Designing a minibinder against an HxlR-type helix-turn-helix protein

A tryptophan stands at the start of a helix in this binding site, presenting the largest side chain a protein can offer. It belongs to the target, an HTH hxlR-type domain-containing protein from Actinomycetes. All structures and outcomes here come from computation, and none has been measured in the laboratory.

Target sequence: MSGTVGSRSGTIRYVTSDQGFLADCRARLAFDLLAHTWNAVVLWALREGPVRHGELRGRIGGISQKVLTETLRRLEFNGLVDRRAHGGAPPRVEYELTPLGRTLLPAIDAVGAWAFEHGDDVLAAQDRHGHPRGHAATDGSAGAPSPDRPGGRG

Starting binder sequence: QRERERERELRRFLAFFFFQAQFLMRASGKRSFSIEIGGYRFRFEADGDFRFSEETRREFREFLREARR

Predicted starting complex, target first:
Amino acid sequence: MSGTVGSRSGTIRYVTSDQGFLADCRARLAFDLLAHTWNAVVLWALREGPVRHGELRGRIGGISQKVLTETLRRLEFNGLVDRRAHGGAPPRVEYELTPLGRTLLPAIDAVGAWAFEHGDDVLAAQDRHGHPRGHAATDGSAGAPSPDRPGGRG
Amino acid sequence: QRERERERELRRFLAFFFFQAQFLMRASGKRSFSIEIGGYRFRFEADGDFRFSEETRREFREFLREARR
């Protein structure tokens, strides 16, 4: 943890890694972008070169035309994707990763490799945590039913 | 050879996306989410605590087991 909250007698100082300045602006923006639902999927789908909107939508099942358009605009605004119009009649528009956008692919793969190797451990930990709210609030012996449990199962 | 490498990259990406989707559903308030890519189809479902449903977790465990073979 690089951030620290000091006491009133001291100066609150935000301490980052040894790369402090560079790690706080650009890396933060890139990782925030990966948090959006479709950003990583679209970036990954563009990994092999320029793609037209319709073809990209076909490669990503489940994405709507509106959501793909919004996602591409967001990625373009943040410098991760370029939109290129090729000459001709009618003009052909393709999307491709910028050099900056391409730098995210190894990062995605590294996190994916970790998740692929250790995902079961994460799920097991989640299973152990359950829903502790009901027991702690009701003194244990007089527990209330879980209010947030919807019906349904496969 | 190269086709197997592409499939491993796809599977690592889907593993990454599985955990990202949990975070994204919490941030957006969405309780379900579907994706189909590279021949894989996932439906992510969460309860009110944004914990993945038992079915979703079971499917992901099966995905990992199959992909490691």
């Amino acid at each position: 943890m690089s951030g620290t909250v000091g006491s009133r007698s001291g100066t609150i100082r935000y301490v980052t890694s040894d790369q402090g300045f560079l790690a706080d602006c650009r890396a933060r923006l890139a990782f925030d972008l990966l948090a959006h639902t479709w950003n990583a999927v679209v970036l990954w789908a563009l990994r092999e070169g320029p793609v037209r909107h319709g073809e990209l939508r076909g490669r990503i099942g489940g994405i709507s035309q509106k959501v793909l358009t919004e996602t591409l605009r967001r990625l373009e605004f943040n410098g991760l994707v370029d939109r290129r119009a090729h000459g001709g009649a009618p003009p052909r528009v393709e999307y491709e990763l910028t050099p900056l956008g391409r730098t995210l692919l190894p990062a995605i793969d590294a996190v994916g490799a970790w998740a692929f190797e250790h995902g079961d451990d994460v799920l097991a930990a989640q299973d152990r945590h359950g829903h502790p709210r009901g027991h702690a609030a009701t003194d244990g012996s007089a527990g209330a039913p879980s209010p947030d449990r919807p019906g349904g199962r496969g | 050879q190269r086709e197997r490498e592409r499939e491993r990259e796809l599977r690592r990406f889907l593993a990454f996306f599985f955990f990202q989707a949990q975070f994204l559903m919490r941030a957006s308030g969405k309780r379900s989410f579907s994706i189909e890519i590279g021949g894989y189809r996932f439906r992510f479902e969460a309860d009110g605590d944004f914990r993945f449903s038992e079915e979703t977790r079971r499917e992901f465990r099966e995905f990992l087991r199959e992909a490691r073979r």

The binder is a 69-residue miniprotein that meets the target with two helices and a strand. That strand and the end of the first helix lie near the tryptophan, target Trp38, while the second helix follows the target from Phe116 to Asp127. Each trial makes substitutions in the working design, the best-ranked binder up to that point, and is compared with it.

Trial 1. F19E and E55R are made together. Binder Phe19, in the first helix, rests on target Ala115, Gly119 and Val122; Glu55, in the second, has no lasting contact. The pair ranks worse and is dropped. No reliable binding arrangement emerges. Placing a carboxylate on a nonpolar patch is the likelier cause, although the substitutions are not separated.

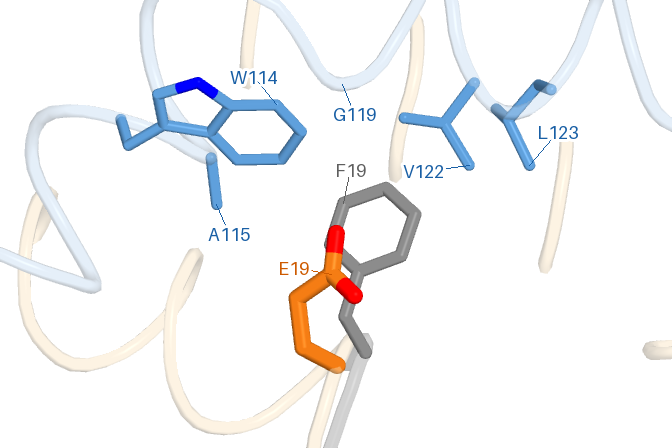
F19E near target Ala115, Gly119 and Val122, with the old side chain in gray, the new one in orange and target residues in blue. Dashes in these pictures mark polar contacts in a single prediction; a bond that most other predictions lack is treated as absent in the text.

Trial 2. F60I replaces a second-helix phenylalanine that leans on target Leu123. This variant ranks worse, so the phenylalanine stays. Ile60 still reaches Leu123, but a smaller, branched side chain probably covers the surface less well than a ring.

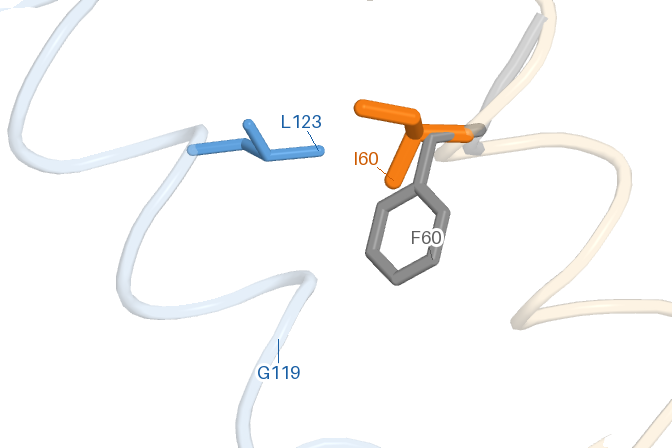
F60I beside target Gly119 and Leu123.

Trial 3. F13G and L24R both alter the first helix. Binder Phe13 sits among target Ala40, Val41, Trp44 and Ile108, and Leu24 lies against His36 and Thr37. The result ranks far worse, and its placement on the target is uncertain. Glycine removes a large hydrophobic side chain and tends to loosen helices, which could suffice, though Arg24 may contribute.

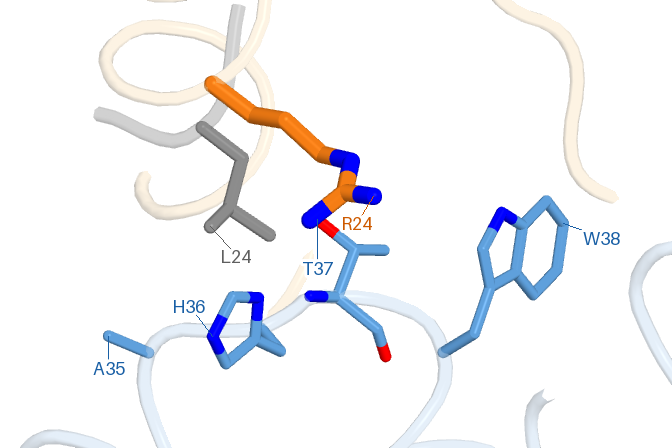
L24R with target Ala35, His36, Thr37 and Trp38.

Trial 4. R51E reverses the charge of a binder loop residue that only grazes target Gly130 and His131. The ranking is about the same, and the working design stands. Glu51 finds no regular partner, suggesting that this peripheral position matters little.

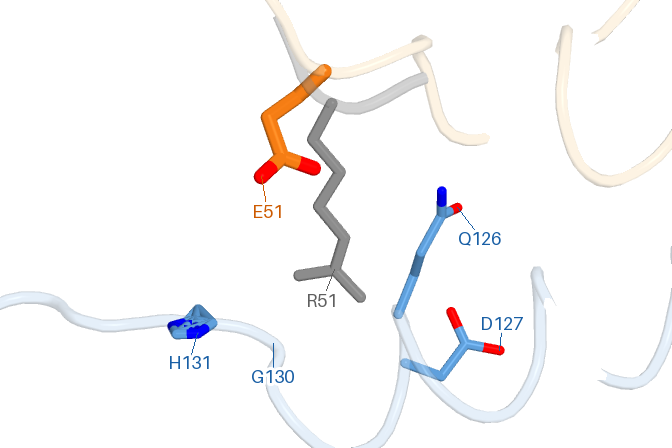
R51E near target Gln126, Asp127, Gly130 and His131.

Trial 5. F23W enlarges a first-helix ring that contacts target Ala35. It ranks about level and is not adopted. Trp23 merely brushes Ala35 and Thr37, so its extra bulk seems to go unused. Elsewhere, binder Arg51 gains a hydrogen bond to the backbone of target Gln126, while binder Glu54 approaches the similarly charged Asp127.

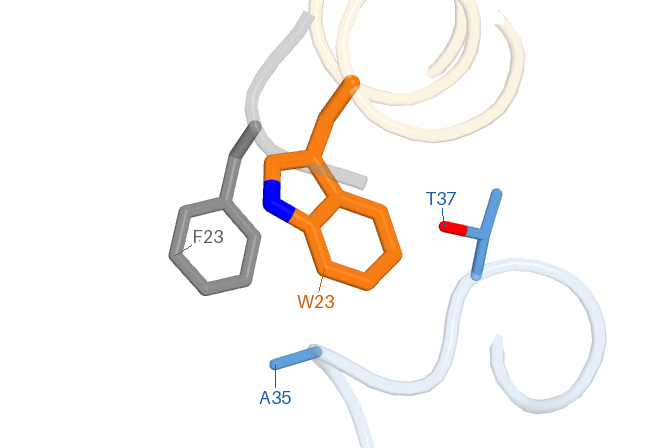
F23W beside target Ala35 and Thr37.

Trial 6. F33W is paired with R57M. Binder Phe33, on the strand, lies against target Trp38. Arg57, in the second helix, contacts Leu123, hydrogen-bonds to its backbone and to Gln126, and forms a salt bridge with Asp127. The combination ranks worse and is discarded. The complex cannot be modelled with confidence. Methionine cannot reproduce arginine's polar bonds, and tryptophan may fit poorly; either could be responsible.

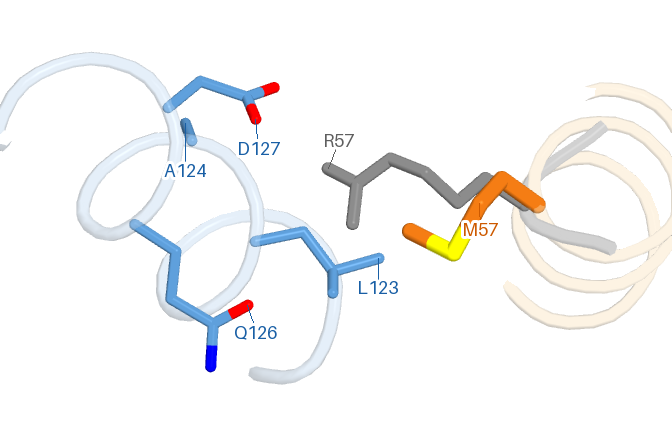
R57M with target Leu123, Ala124, Gln126 and Asp127.

Trial 7. F23R and S28E change the far end of the first helix, where binder Phe23 touches target Ala35 and Ser28 has no consistent partner. Together they rank far better and enter the working design. Glu28 hydrogen-bonds to target Trp38, whose ring NH is a natural donor for a carboxylate, while Arg23 only skims Ala35 and Thr37. Binder Arg12, Phe60 and Leu64 also gain contacts with target Phe116, Gly119 and Asp120, respectively. The new hydrogen bond is an attractive explanation, but neither substitution is tested alone.

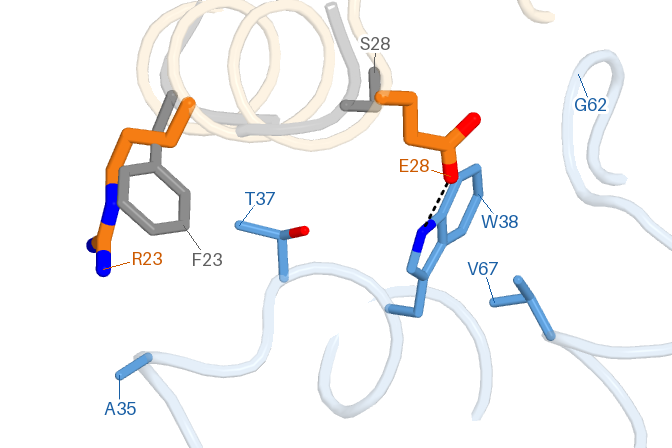
F23R and S28E near target Ala35, Thr37 and Trp38, with the old binder superimposed on the new pose.

Trial 8. L24I exchanges one isomer for another in the first helix, where binder Leu24 now contacts target Thr37 and Trp38. The isoleucine version ranks better and is carried forward. Ile24 keeps those neighbours, and binder Gln20 gains hydrogen bonds to the backbone of target Ala35 and Thr37. The different branching may let the helix settle where Gln20 can reach them.

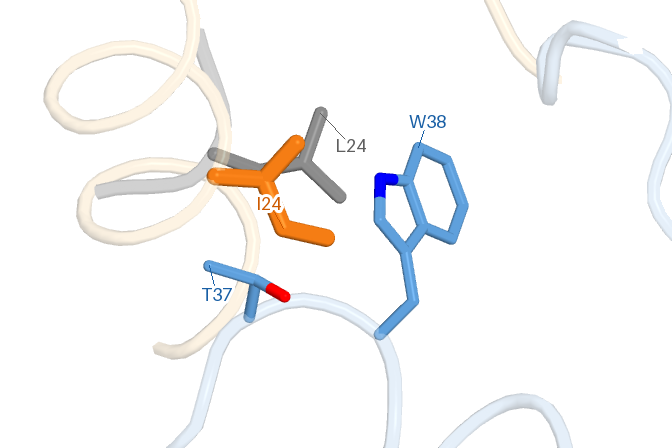
L24I against target Thr37 and Trp38.

Trial 9. L64R puts a charge in the second helix, where binder Leu64 covers target Phe116, Gly119 and Asp120. The design ranks far worse, and leucine is retained. Arg64 forms a salt bridge with Asp120 and hydrogen-bonds to the backbone of Phe116 and Glu117, but binder Arg68 loses those same backbone bonds, and Arg57 loses its bond to the Leu123 backbone. The new polar contacts apparently do not repay the loss of leucine's compact fit and the disturbance nearby.

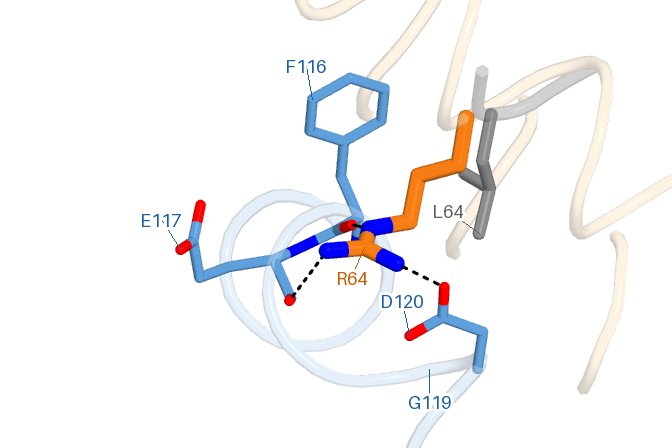
L64R with target Phe116, Glu117, Gly119 and Asp120.

Trial 10. S34T adds a methyl group to a strand residue in marginal contact with target Gly61 and Gly62. The ranking hardly moves, and serine stays. Thr34 remains just as peripheral, so the methyl presumably has little to engage.

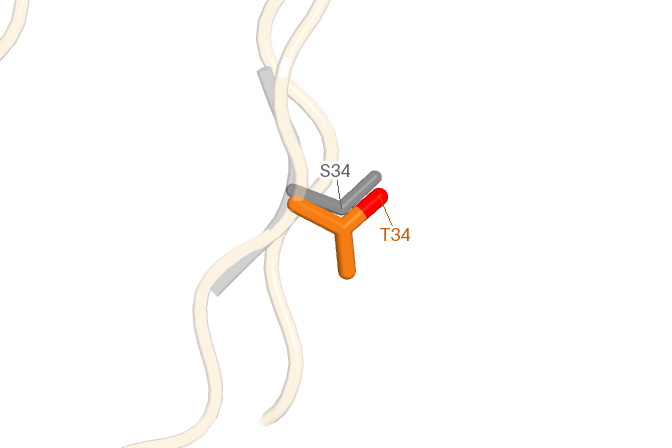
S34T, with no target residue near enough to be shown.

Trial 11. F33W returns by itself, enlarging the strand residue that rests on target Trp38. It ranks far worse and is rejected. Trp33 still meets Trp38, but a hydrogen bond that binder Arg23 makes to the Ala35 backbone in the working design disappears. The larger ring may disturb the fit around Trp38, though the contacts explain little of so large a drop.

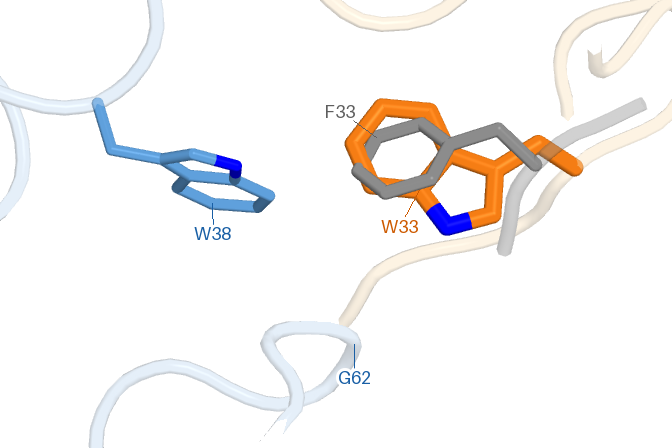
F33W near target Trp38 and Gly62.

Trial 12. R68Y acts at the end of the second helix. Binder Arg68 lies against target Phe116, hydrogen-bonds to the backbone of Phe116 and Glu117, and pairs with Asp120. With tyrosine the design ranks far worse, so arginine remains. Tyr68 holds no stable contact, and binder Phe60 loses touch with Gly119. A rigid, neutral ring seems unable to replace a flexible, charged hydrogen-bond donor.

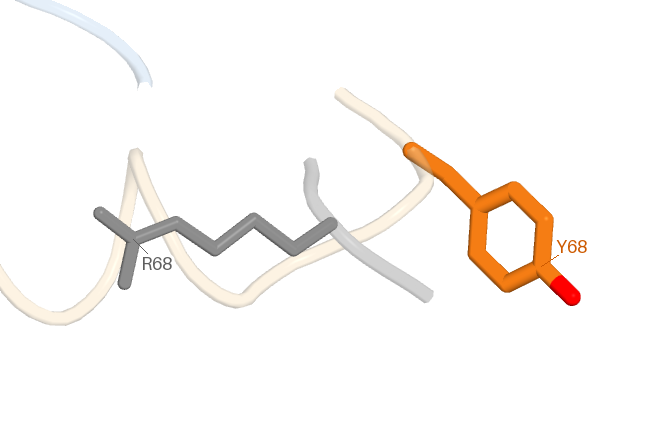
R68Y, with the old binder superimposed on the new pose and no target residue close enough to appear.

Trial 13. F13M and R57D change both helices. Binder Phe13 now contacts target Val41, Trp44 and Ile108, while Arg57 engages Leu123, Gln126 and Asp127. This pair ranks far worse and is set aside. Met13 loses Val41, Asp57 scarcely reaches Leu123, and the binder shifts, breaking the bonds from its Gln20 to the target backbone. Poorer hydrophobic filling and an acid in place of Asp127's partner are both plausible costs.

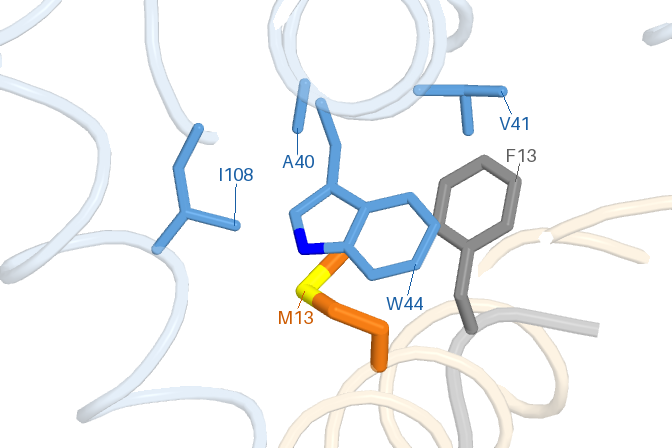
F13M among target Ala40, Val41, Trp44 and Ile108.

Trial 14. F33I accompanies L64R, replacing the binder's phenylalanine against target Trp38 and its leucine over Phe116, Gly119 and Asp120. The variant ranks far worse and is not kept. Ile33 still touches Trp38 and Arg64 pairs with Asp120, but the binder moves and its Arg57 loses hydrogen bonds to Leu123 and Gln126. Since L64R alone causes a large drop, this says little about isoleucine.

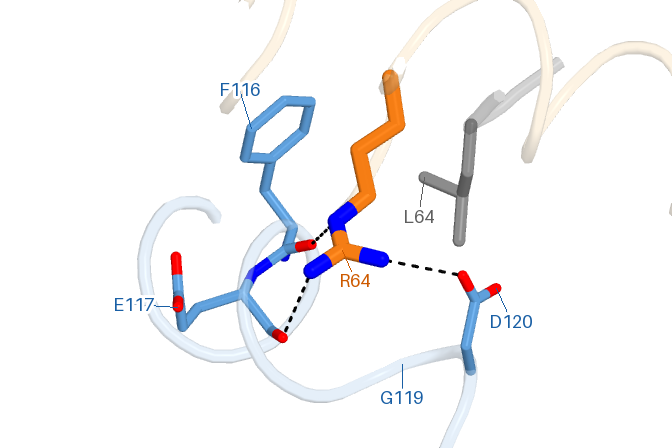
L64R beside target Phe116, Glu117, Gly119 and Asp120.

Trial 15. F60M puts a flexible chain where the binder's second-helix ring now spans target Gly119 and Leu123. Methionine ranks worse, leaving Phe60 in place. Met60 keeps only Leu123; contacts of binder Phe19 with Val122 and Leu64 with Phe116 also lapse, as does Arg6's salt bridge to Glu48. Taken with F60I, this suggests that a broad, flat ring suits the shallow surface around a glycine.

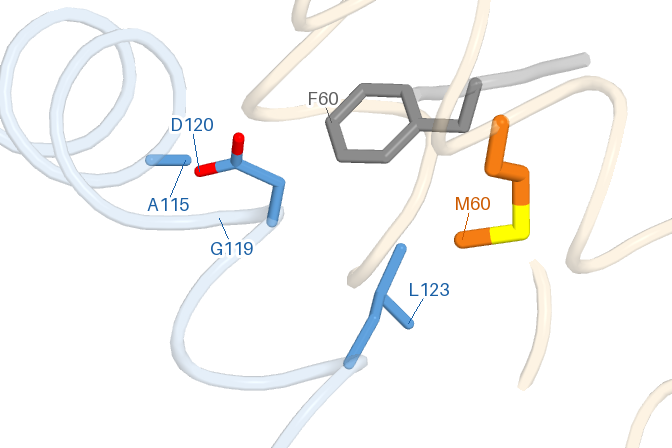
F60M near target Ala115, Gly119, Asp120 and Leu123.

Trial 16. E36R reverses the charge of a strand residue whose backbone hydrogen-bonds to that of target Gly61. The two versions rank about equally, and glutamate is kept. Arg36 preserves the bond, which probably explains the tolerance, since main-chain atoms make it.

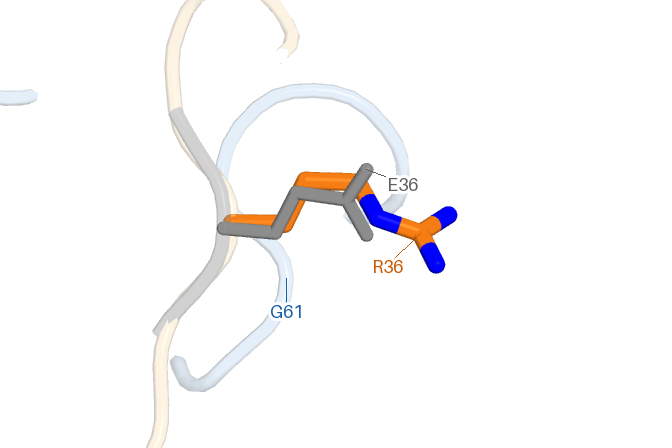
E36R next to target Gly61.

Trial 17. L10I is combined with L64R. Binder Leu10, in the first helix, rests on target Trp44, and Leu64 covers Phe116, Gly119 and Asp120. The outcome ranks far worse, and both leucines stay. Ile10 maintains the Trp44 contact, while Arg64 takes over Arg68's hydrogen bonds to the Phe116 and Glu117 backbone. L64R could account for the drop, leaving the effect of L10I unresolved.

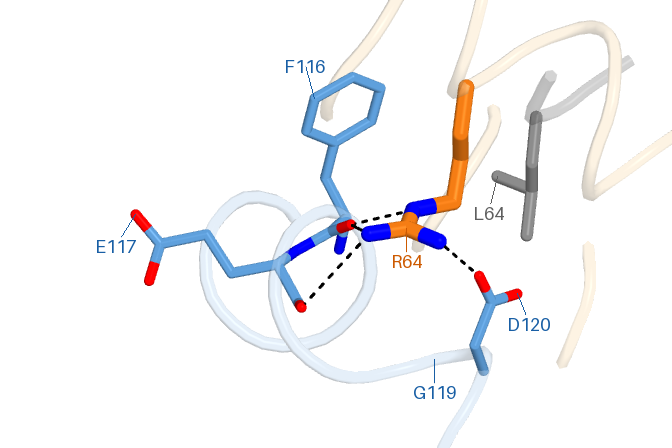
L64R facing target Phe116, Glu117, Gly119 and Asp120.

Trial 18. R57K exchanges basic residues at the second-helix position that engages target Leu123, Gln126 and Asp127. Lysine ranks about the same and is not taken up. Lys57 keeps the Leu123 contact and the Asp127 salt bridge but lacks the hydrogen bonds to Gln126 and the Leu123 backbone. A long chain with a positive tip appears to be enough.

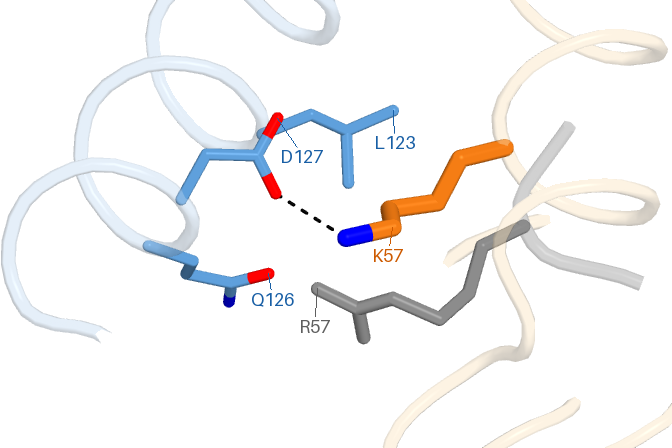
R57K with target Leu123, Gln126 and Asp127.

Trial 19. R68V shortens the second-helix residue that bonds to target Phe116, Glu117 and Asp120. Valine ranks far worse, and the working design is unchanged. Val68 makes only a glancing contact with Phe116. Like tyrosine, it lacks the charged tip that probably anchors this end of the helix.

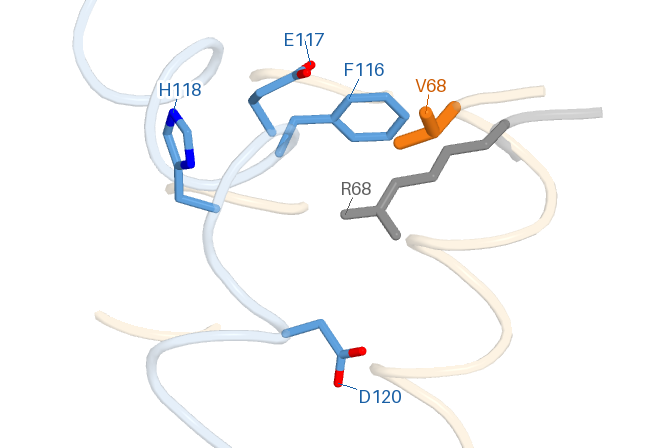
R68V near target Phe116, Glu117, His118 and Asp120.

The best design overall comes from trial 8 and carries F23R, S28E and L24I. It ranks far better than the starting binder, and its interface is predicted with confidence.

Final binder sequence: QRERERERELRRFLAFFFFQAQRIMRAEGKRSFSIEIGGYRFRFEADGDFRFSEETRREFREFLREARR

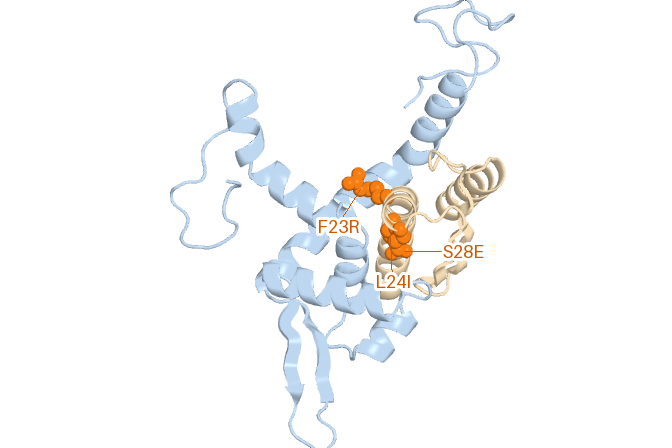
The final complex, with the target in pale blue, the binder in pale orange and the side chains that differ from the start as orange spheres.

The predictions favor a hydrophobic centre with well-placed polar residues at its edges. In the binder's first helix, Phe13 covers target Val41, Trp44 and Ile108, and Phe19 covers Ala115, Gly119 and Val122, although both are tested only in paired substitutions. Around target Trp38, the preferred arrangement is Ile24 and Phe33 for nonpolar contact and Glu28 for a hydrogen bond, with Gln20 and Arg23 bonding to the nearby target backbone.

Along the second helix, the models prefer a long basic residue at position 57 for target Asp127, phenylalanine at 60 over Gly119 and Leu123, leucine at 64 against Phe116, and arginine at 68 for Asp120 and the adjoining backbone. Binder positions 34, 36 and 51 tolerate the changes tried. The predictions argue against tryptophan at 33, aliphatic replacements at 60, giving up the charge at 68, and arginine at 64, even though it makes a salt bridge.